The target was a tetratricopeptide repeat protein from Pseudomonas, possibly a single domain of it: MNQLTDIKKLDALIKNKNYDEALILCNILLEEKNSAEHRDLLRKRSHIHSLLGDYQQAIGDRLELIDEAQEEADIFFASLYLIRAGKFKDAYRTVNMGIAELPETHTPYTDELVFLRAYTLVKLELYQEAIEACSHIKDGMKMWISNFNTPTSKDELIKAAESKSSAI

The starting binder was a nanobody (VHH), numbered here sequentially along the chain: QVQLVESGGGLVQPGGSLRLSCVASGFTLSDFIMNWFRQAPGKEREFVAGVLPSGDTTYYADSVKGRFTVSRDDAKNTVYLQMNSLKPEDTGVYYCKRRPQRGNPPLWGQGTQVTVSS

The predicted pose of the binder on its target:
């Protein structure tokens, strides 16, 4: 079995934006039982699905991973893909699970999870909680969440939550 | 005491169907991700299916996609696994699991045997 060489080919296909071919190869590699690379291949397939806009499949691959390992990247991407699929209640619960399960020390996805928490609170129309959650976001932070051409900024979340919470 | 109790296993021919149930007692399902796992003789436990608290988001291992359906009925405090087009490689003990989260350790059922034999 020459799976390492095929994984390098898969990475090249992804880099070159040949996503349909990448998905075919990734599915072939995932058919091998007891592969040492199985969890990494699930992460790659999830990423490929997200690039194709198939968020239901991207969600599934990430959620399978989060049961056994406290991998913050898997929790972050599951949360992001749930948001992109419009599943805001499940996204909020997944984000909170990630924040509660992360170590006390700062990790690579801590800032992003904090941002997504505020984002989901705005989408759930929980504006007072959204304002409080925004206070934990780094100034100037932006994320590409629902629009690949225009990022969502901290200031936009604050503005949305404050303008709507004042109506109460 | 908190527990999960599976039922609905049995002997079935290839291509047949079974529906497993997992009844929770001592806690409510409402905020938990619920999973099904299985273990074949001499092998490690493997993921089968999961369902998020809303009931609307489900996910599956590749080996069962399109054949198995997980669902939950929080009013009955029960999780289900509908297994269609069963194959001999689906043979094993099926376990219901409550995913661990802060303040709530993982909870496993006792398991129910599924045997698919030609």
């Amino acid at each position: 079995m020459n799976q390492l060489t095929d994984i390098k080919k898969l990475d090249a296909l992804i880099k070159n934006k040949n996503y349909d071919e990448a998905l075919i190869l990734c599915n072939i590699l995932l058919e091998e039982k007891n592969s040492a690379e199985h969890r990494d291949l699930l992460r790659k397939r999830s990423h490929i699905h997200s690039l194709l806009g198939d968020y239901q499949q991207a969600i599934g691959d990430r959620l399978e991973l989060i049961d056994e390992a406290q991998e913050e990247a898997d929790i972050f991407f599951a949360s992001l893909y749930l948001i992109r699929a419009g599943k805001f209640k499940d996204a909020y619960r997944t984000v909170n699970m990630g924040i509660a399960e992360l170590p006390e020390t700062h990790t690579p996805y801590t800032d992003e999870l904090v941002f997504l928490r505020a984002y989901t609170l705005v989408k759930l129309e929980l504006y007072q909680e959204a304002i409080e959650a925004c206070s934990h976001i780094k100034d100037g932070m932006k994320m590409w969440i629902s629009n690949f051409n225009t990022p969502t900024s901290k200031d936009e979340l604050i503005k949305a939550a404050e303008s709507k919470s004042s109506a109460i | 005491q908190v527990q999960l109790v599976e039922s609905g296993g049995g002997l079935v021919q290839p291509g047949g169907s079974l529906r497993l149930s997992c009844v929770a007692s001592g806690f409510t399902l409402s905020d938990f991700i619920m999973n099904w796992f299985r273990q074949a003789p001499g092998k490690e436990r493997e993921f089968v299916a999961g369902v998020l608290p809303s009931g609307d988001t489900t996910y599956y291992a590749d080996s069962v996609k399109g054949r198995f359906t997980v669902s939950r009925d929080d009013a009955k405090n029960t999780v289900y696994l509908q297994m269609n087009s069963l194959k001999p490689e689906d043979t094993g003990v099926y376990y219901c699991k409550r995913r661990p989260q802060r303040g709530n350790p993982p909870l496993w059922g006792q398991g129910t045997q599924v045997t698919v034999s030609s």

All structures and effects on binding below came from computational prediction, and none was measured.

## Mutant 1: Q101->R

Q101, in the binder's CDR3, only grazed target E101. With arginine there, computed binding went down. The new side chain formed no salt bridge, and binder R99 lost both its own bridge to target E101 and its hydrogen bond to the target's I66 backbone. The extra arginine may have unsettled the loop, and the starting design remained the incumbent.

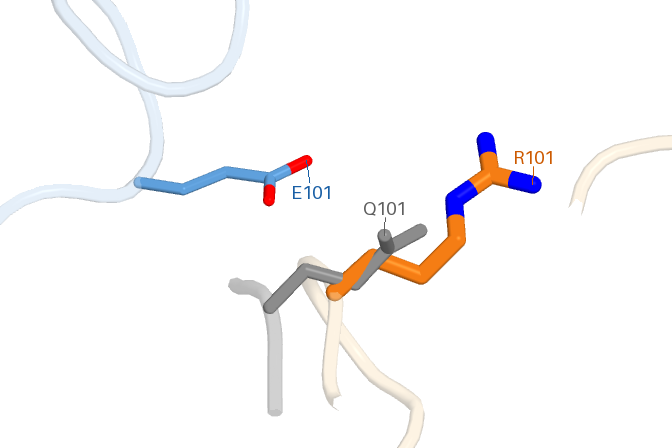
Q101->R beside target E101, with the old side chain in gray, the new one in orange and the target in blue. Throughout, dashed lines are the polar contacts of just the one model drawn; the text goes by what most predictions agree on, which may be fewer bonds.

## Mutant 2: Y59->I

The binder's CDR2 tyrosine lay against G60, L63 and E64 on a target helix. The isoleucine mutant scored far below the incumbent and could not be placed reliably on the target. A short, branched side chain probably could not cover the shallow surface around the glycine as a flat ring did.

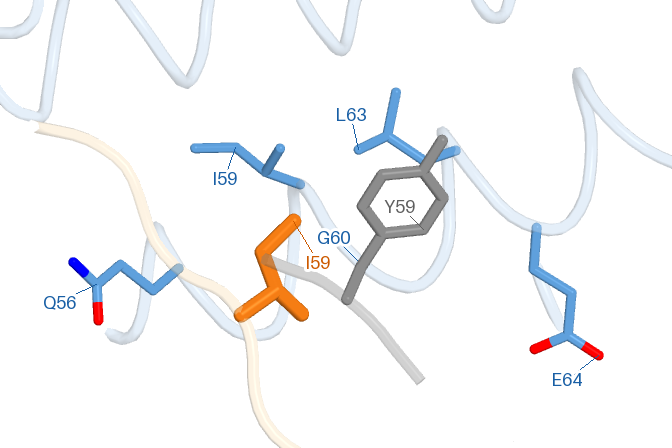
Y59->I with target G60, L63 and E64.

## Mutant 3: N35->D

N35 in CDR1 made only marginal contact with target D67. The calculation disfavored its replacement by aspartate. Binder D35 held no consistent contact, and R99 lost its salt bridge to target E101, though it gained a hydrogen bond to the target's L63 backbone. Repulsion between the new carboxylate and target D67 was a plausible cause.

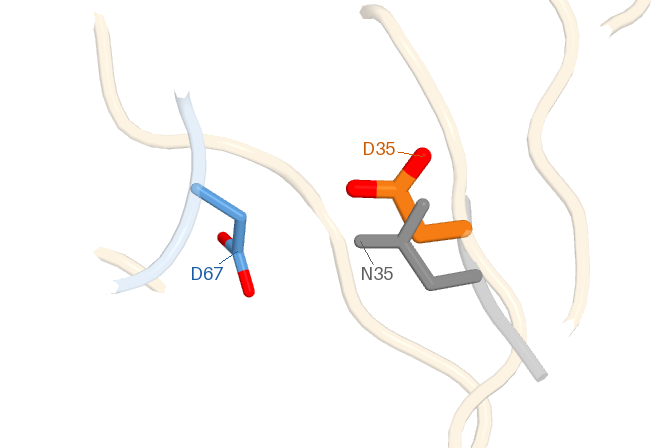
N35->D with target D67.

## Mutant 4: S54->R

S54 in CDR2 hydrogen-bonded to target D90 through both backbone and side chain. Computed binding dropped sharply with arginine, and no dependable bound arrangement emerged. Although the charges were complementary, the close approach to the aspartate probably called for a small hydroxyl side chain.

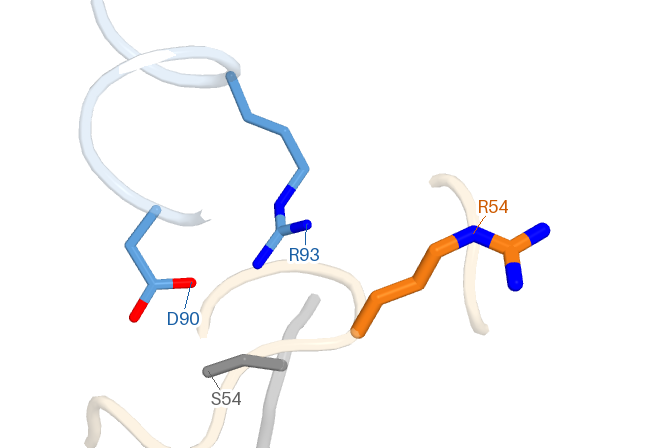
S54->R with target D90 and R93.

## Mutant 5: T57->N

T57, also in CDR2, made a hydrogen bond to target D90. Asparagine came out far behind in the prediction, with the complex too uncertain for its contacts to be read. Since asparagine can also hydrogen-bond, threonine's branched shape and methyl group may have been what mattered.

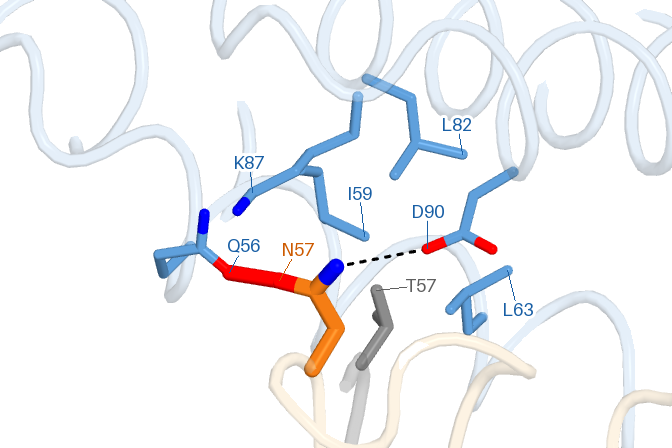
T57->N with target L82, K87 and D90.

## Mutant 6: P106->A

P106 in CDR3 had no lasting contact with the target. The alanine mutant scored above the starting design and became the incumbent. Alanine made no lasting contact either, so the interface did not explain the gain. Removing proline's backbone constraint may have let the loop settle differently.

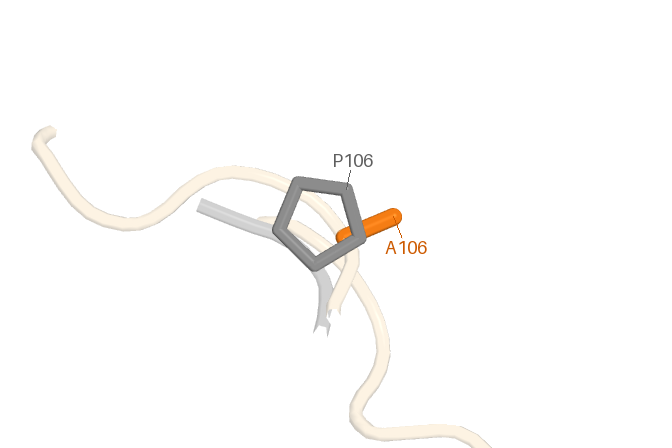
P106->A, with no target residue near enough to draw.

## Mutant 7: L52->R + R99->L + R102->L

L52 in CDR2 nestled against target L63, L82 and D90. In CDR3, R99 hydrogen-bonded to the target's I66 backbone, touched its D67 and M97 and formed a salt bridge with its E101, while R102 rested on target A100.

The calculation strongly disfavored this combination and found no trustworthy placement for it. Pushing a charge in among the target's leucines was a likely problem, but the three effects could not be separated.

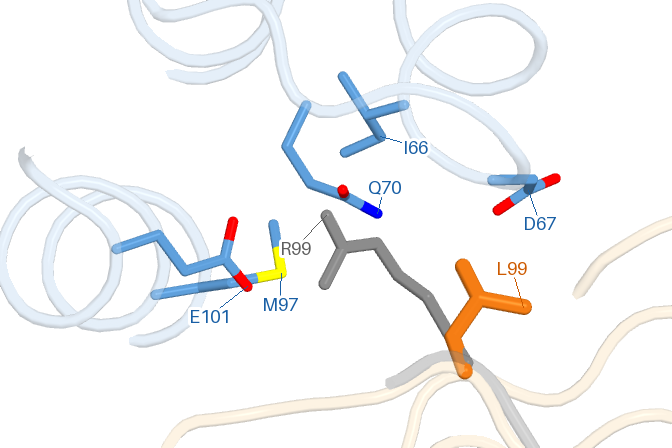
R99->L, laid onto the earlier design's pose, with target I66, D67, M97 and E101.

## Mutant 8: R99->M

This replacement changed only the binder arginine that reached target I66, D67, M97 and E101. Computed binding went up, and the mutant, which also carried A106, became the incumbent.

Methionine gave up the salt bridge and hydrogen bond but lay against target I66, D67 and M97. Binder D31 gained packing against target R93, as did binder P100 against target M97, while binder R102 left target A100. This partly nonpolar site apparently preferred an uncharged side chain, perhaps because the salt bridge did not repay the cost of stripping water from arginine.

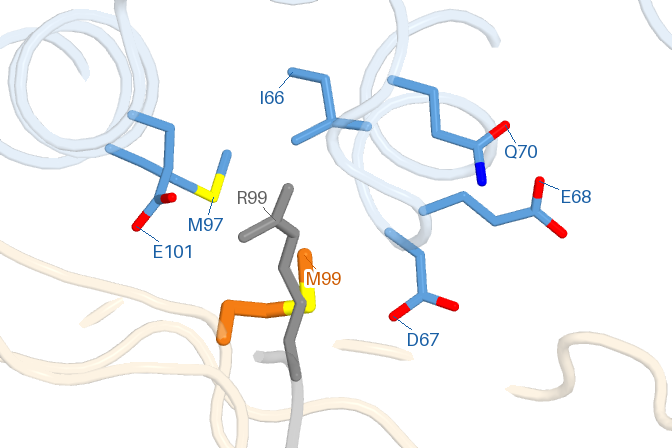
R99->M with target I66, D67, M97 and E101.

## Mutant 9: M99->K

The binder's new methionine, in contact with target I66, D67 and M97, was changed to lysine. The mutant came out behind in the prediction. Lysine formed a salt bridge with target D67, and binder Y59 gained a hydrogen bond to the same residue. However, lysine lost target I66, and binder I33 and P100 came off target M97. The ion pair seemed not to make up for the lost packing.

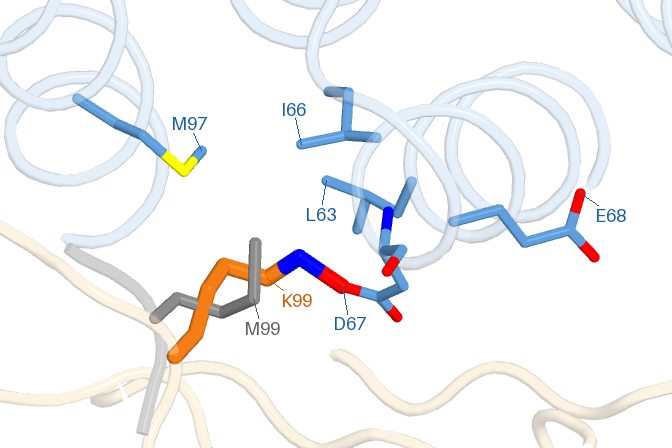
M99->K with target I66, D67 and M97.

## Mutant 10: L52->K

Binder L52 sat against target L63, L82 and D90. With lysine in its place, computed binding fell steeply and the nanobody had no well-defined position. Even with an aspartate nearby, the target's leucines probably made this a poor place to bury a charge.

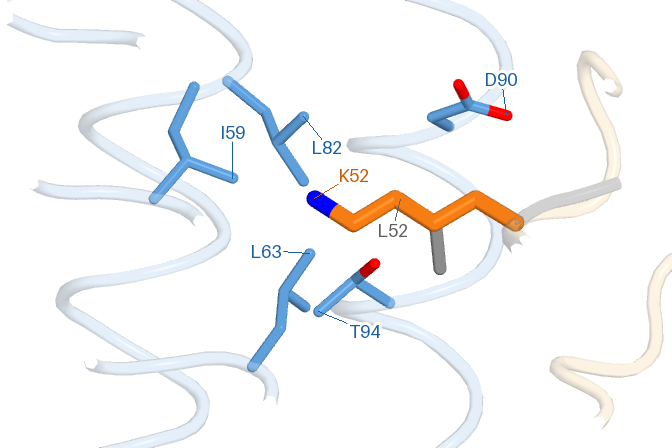
L52->K, laid onto the earlier design's pose, with target L63, L82 and D90.

## Mutant 11: D31->Q + N35->Q + Y59->R

In the incumbent's CDR1, D31 formed a salt bridge with target R93, and N35 hydrogen-bonded to target D67. Binder Y59 covered target G60, L63 and E64. The triple mutant scored far below the incumbent.

Both glutamines merely brushed the old partners, and the arginine held on only at target G60. The nanobody shifted, breaking framework contacts from F47 to target E64 and from D62 to target R45. Weakening several anchors at once probably caused the loss, though no single replacement could be blamed.

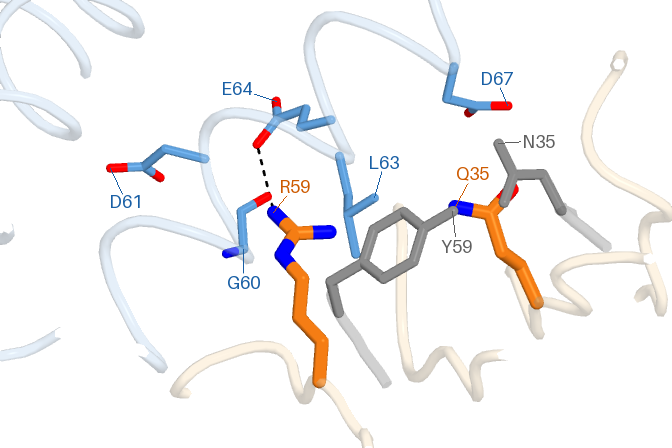
Y59->R + N35->Q with target G60, L63, E64 and D67.

## Mutant 12: D31->E

Binder D31 leaned on target R93 and paired with its charge. Lengthening it to glutamate left computed binding essentially unchanged, and the incumbent stayed. Glutamate kept both the packing and the salt bridge, presumably because the flexible arginine could accommodate either length.

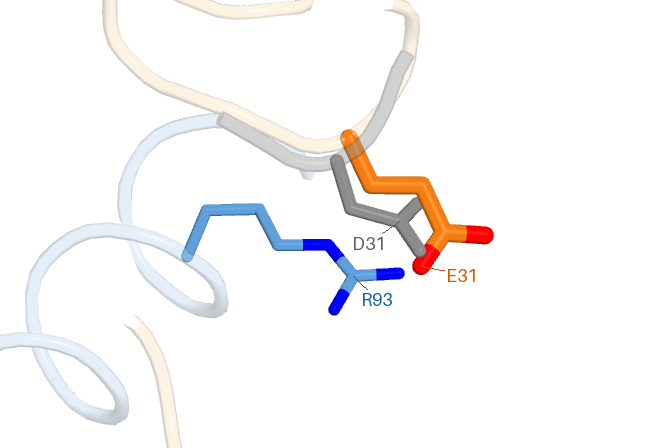
D31->E with target R93.

## Mutant 13: I33->Y + Y59->R + Q101->S

I33 in CDR1 touched target M97, binder Y59 lay over target G60, L63 and E64, and binder Q101 hydrogen-bonded to the target's R93 backbone. Together, the replacements were heavily disfavored by the calculation.

The new tyrosine hydrogen-bonded to target D67 and the arginine formed salt bridges with target E64 and D67, while the serine made only faint contacts. Meanwhile, framework F47 and D62 again lost target E64 and R45. Both mutants containing Y59->R shared these losses, which cast suspicion on that replacement without isolating it.

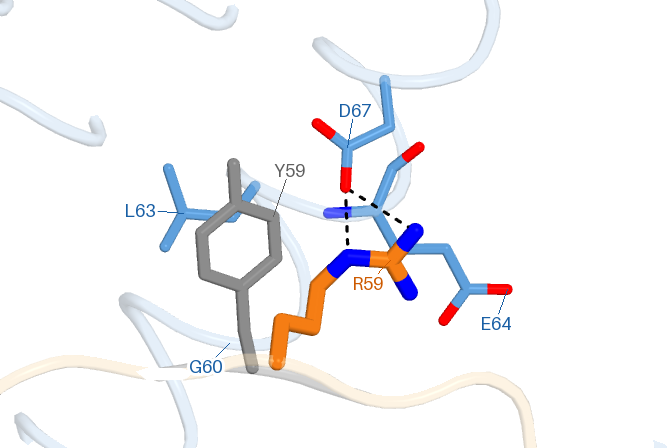
Y59->R with target G60, L63, E64 and D67.

## Mutant 14: L52->F + M99->F + Q101->L

Binder L52 contacted target L63, L82 and D90, M99 contacted target I66, D67 and M97, and Q101 bonded to the target's R93 backbone. With all three replaced, computed binding went down.

F52 additionally reached target I59, F99 traded target M97 for L63, and L101 picked up target M97. The nanobody moved, however, and its D31 and I33 lost target R93 and M97. The bulkier rings may have pried CDR1 away.

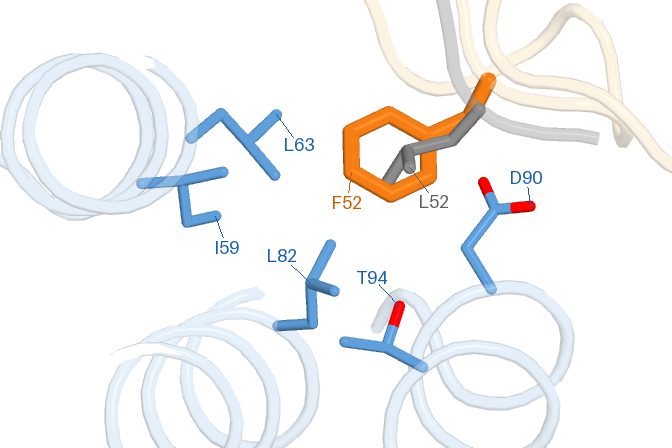
L52->F with target I59, L63, L82 and D90.

## Mutant 15: L52->F

Here only the binder leucine facing target L63, L82 and D90 was replaced. Phenylalanine came out far behind in the prediction. It kept target L82 and D90 but lost L63, and the nanobody again shifted and shed the same CDR1 contacts. Taken with the lysine result, this suggested that the site selected for size and shape as well as hydrophobicity.

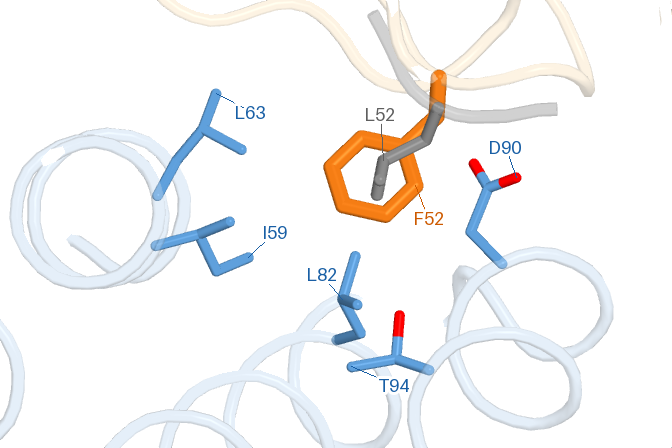
L52->F with target L63, L82, D90 and T94.

## Mutant 16: P53->W + T57->I + P100->Y

In CDR2, P53 rested on target R93 and T57 hydrogen-bonded to target D90. In CDR3, P100 touched target M97. The calculation favored this combination, which became the incumbent.

Tryptophan spread over D90, R93 and T94 on a target helix, isoleucine met target L82 and K87, and the Y100 backbone hydrogen-bonded to target Q70. Binder D31 lost its salt bridge to target R93, while binder S30 gained a backbone hydrogen bond to that arginine. Broader CDR2 packing plausibly outweighed the lost polar contacts, with isoleucine preserving threonine's branching, but the gain could be credited only to the set.

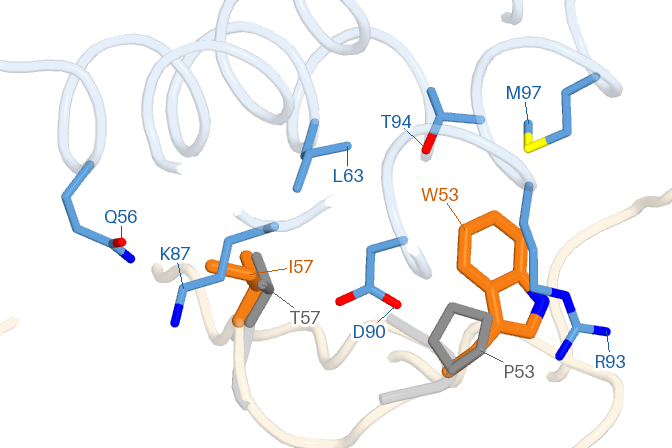
T57->I + P53->W with target K87, D90, R93 and T94.

## Mutant 17: M99->N

Binder M99 now lay against target I66 and D67. Asparagine scored about level with it and was not carried forward. A hydrogen bond to target D67 replaced the packing, which suggested that neutrality mattered more here than hydrophobicity.

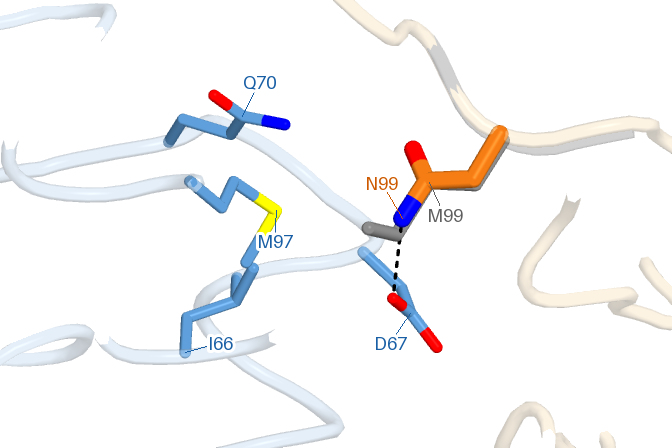
M99->N with target I66, D67, Q70 and M97.

## The resulting design

The best design was mutant 16, which carried P53->W + T57->I + R99->M + P100->Y + P106->A. It came out far ahead of the start in the prediction, with a confidently modelled interface.

Final sequence: QVQLVESGGGLVQPGGSLRLSCVASGFTLSDFIMNWFRQAPGKEREFVAGVLWSGDITYYADSVKGRFTVSRDDAKNTVYLQMNSLKPEDTGVYYCKRMYQRGNPALWGQGTQVTVSS

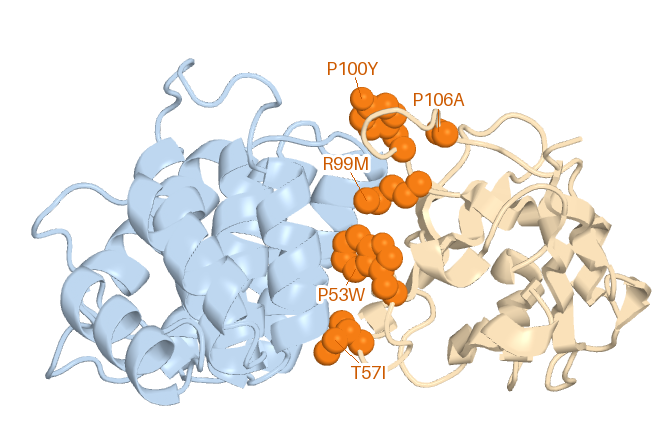
The whole final complex, with the target in pale blue, the binder in pale orange and the side chains that differ from the start as orange spheres.

## What the predictions favored

CDR2 carried much of the modelled interface. The predictions favored leucine at binder position 52 against target L63 and L82, a small hydrogen-bonding serine at 54 for target D90, and tyrosine at 59 along the target helix from G60 to D67. A large aromatic at 53 and a branched hydrophobe at 57 were favored as a set with tyrosine at 100, and alanine was preferred to proline at 106.

Binder position 99, facing target I66 and D67, did best uncharged, as methionine or asparagine. Neutral N35 suited target D67, and either acid served at 31 beside target R93, although the best design did without that salt bridge. Framework F47 and D62 supported the interface at target E64 and R45.

The predictions argued against a positive charge at binder positions 52, 54, 99 or 101, an acid at 35, phenylalanine at 52, asparagine at 57 and loss of the ring at 59. Although this face of the target was rich in acidic residues, every mutant that introduced lysine or arginine scored below its incumbent, even when new salt bridges formed.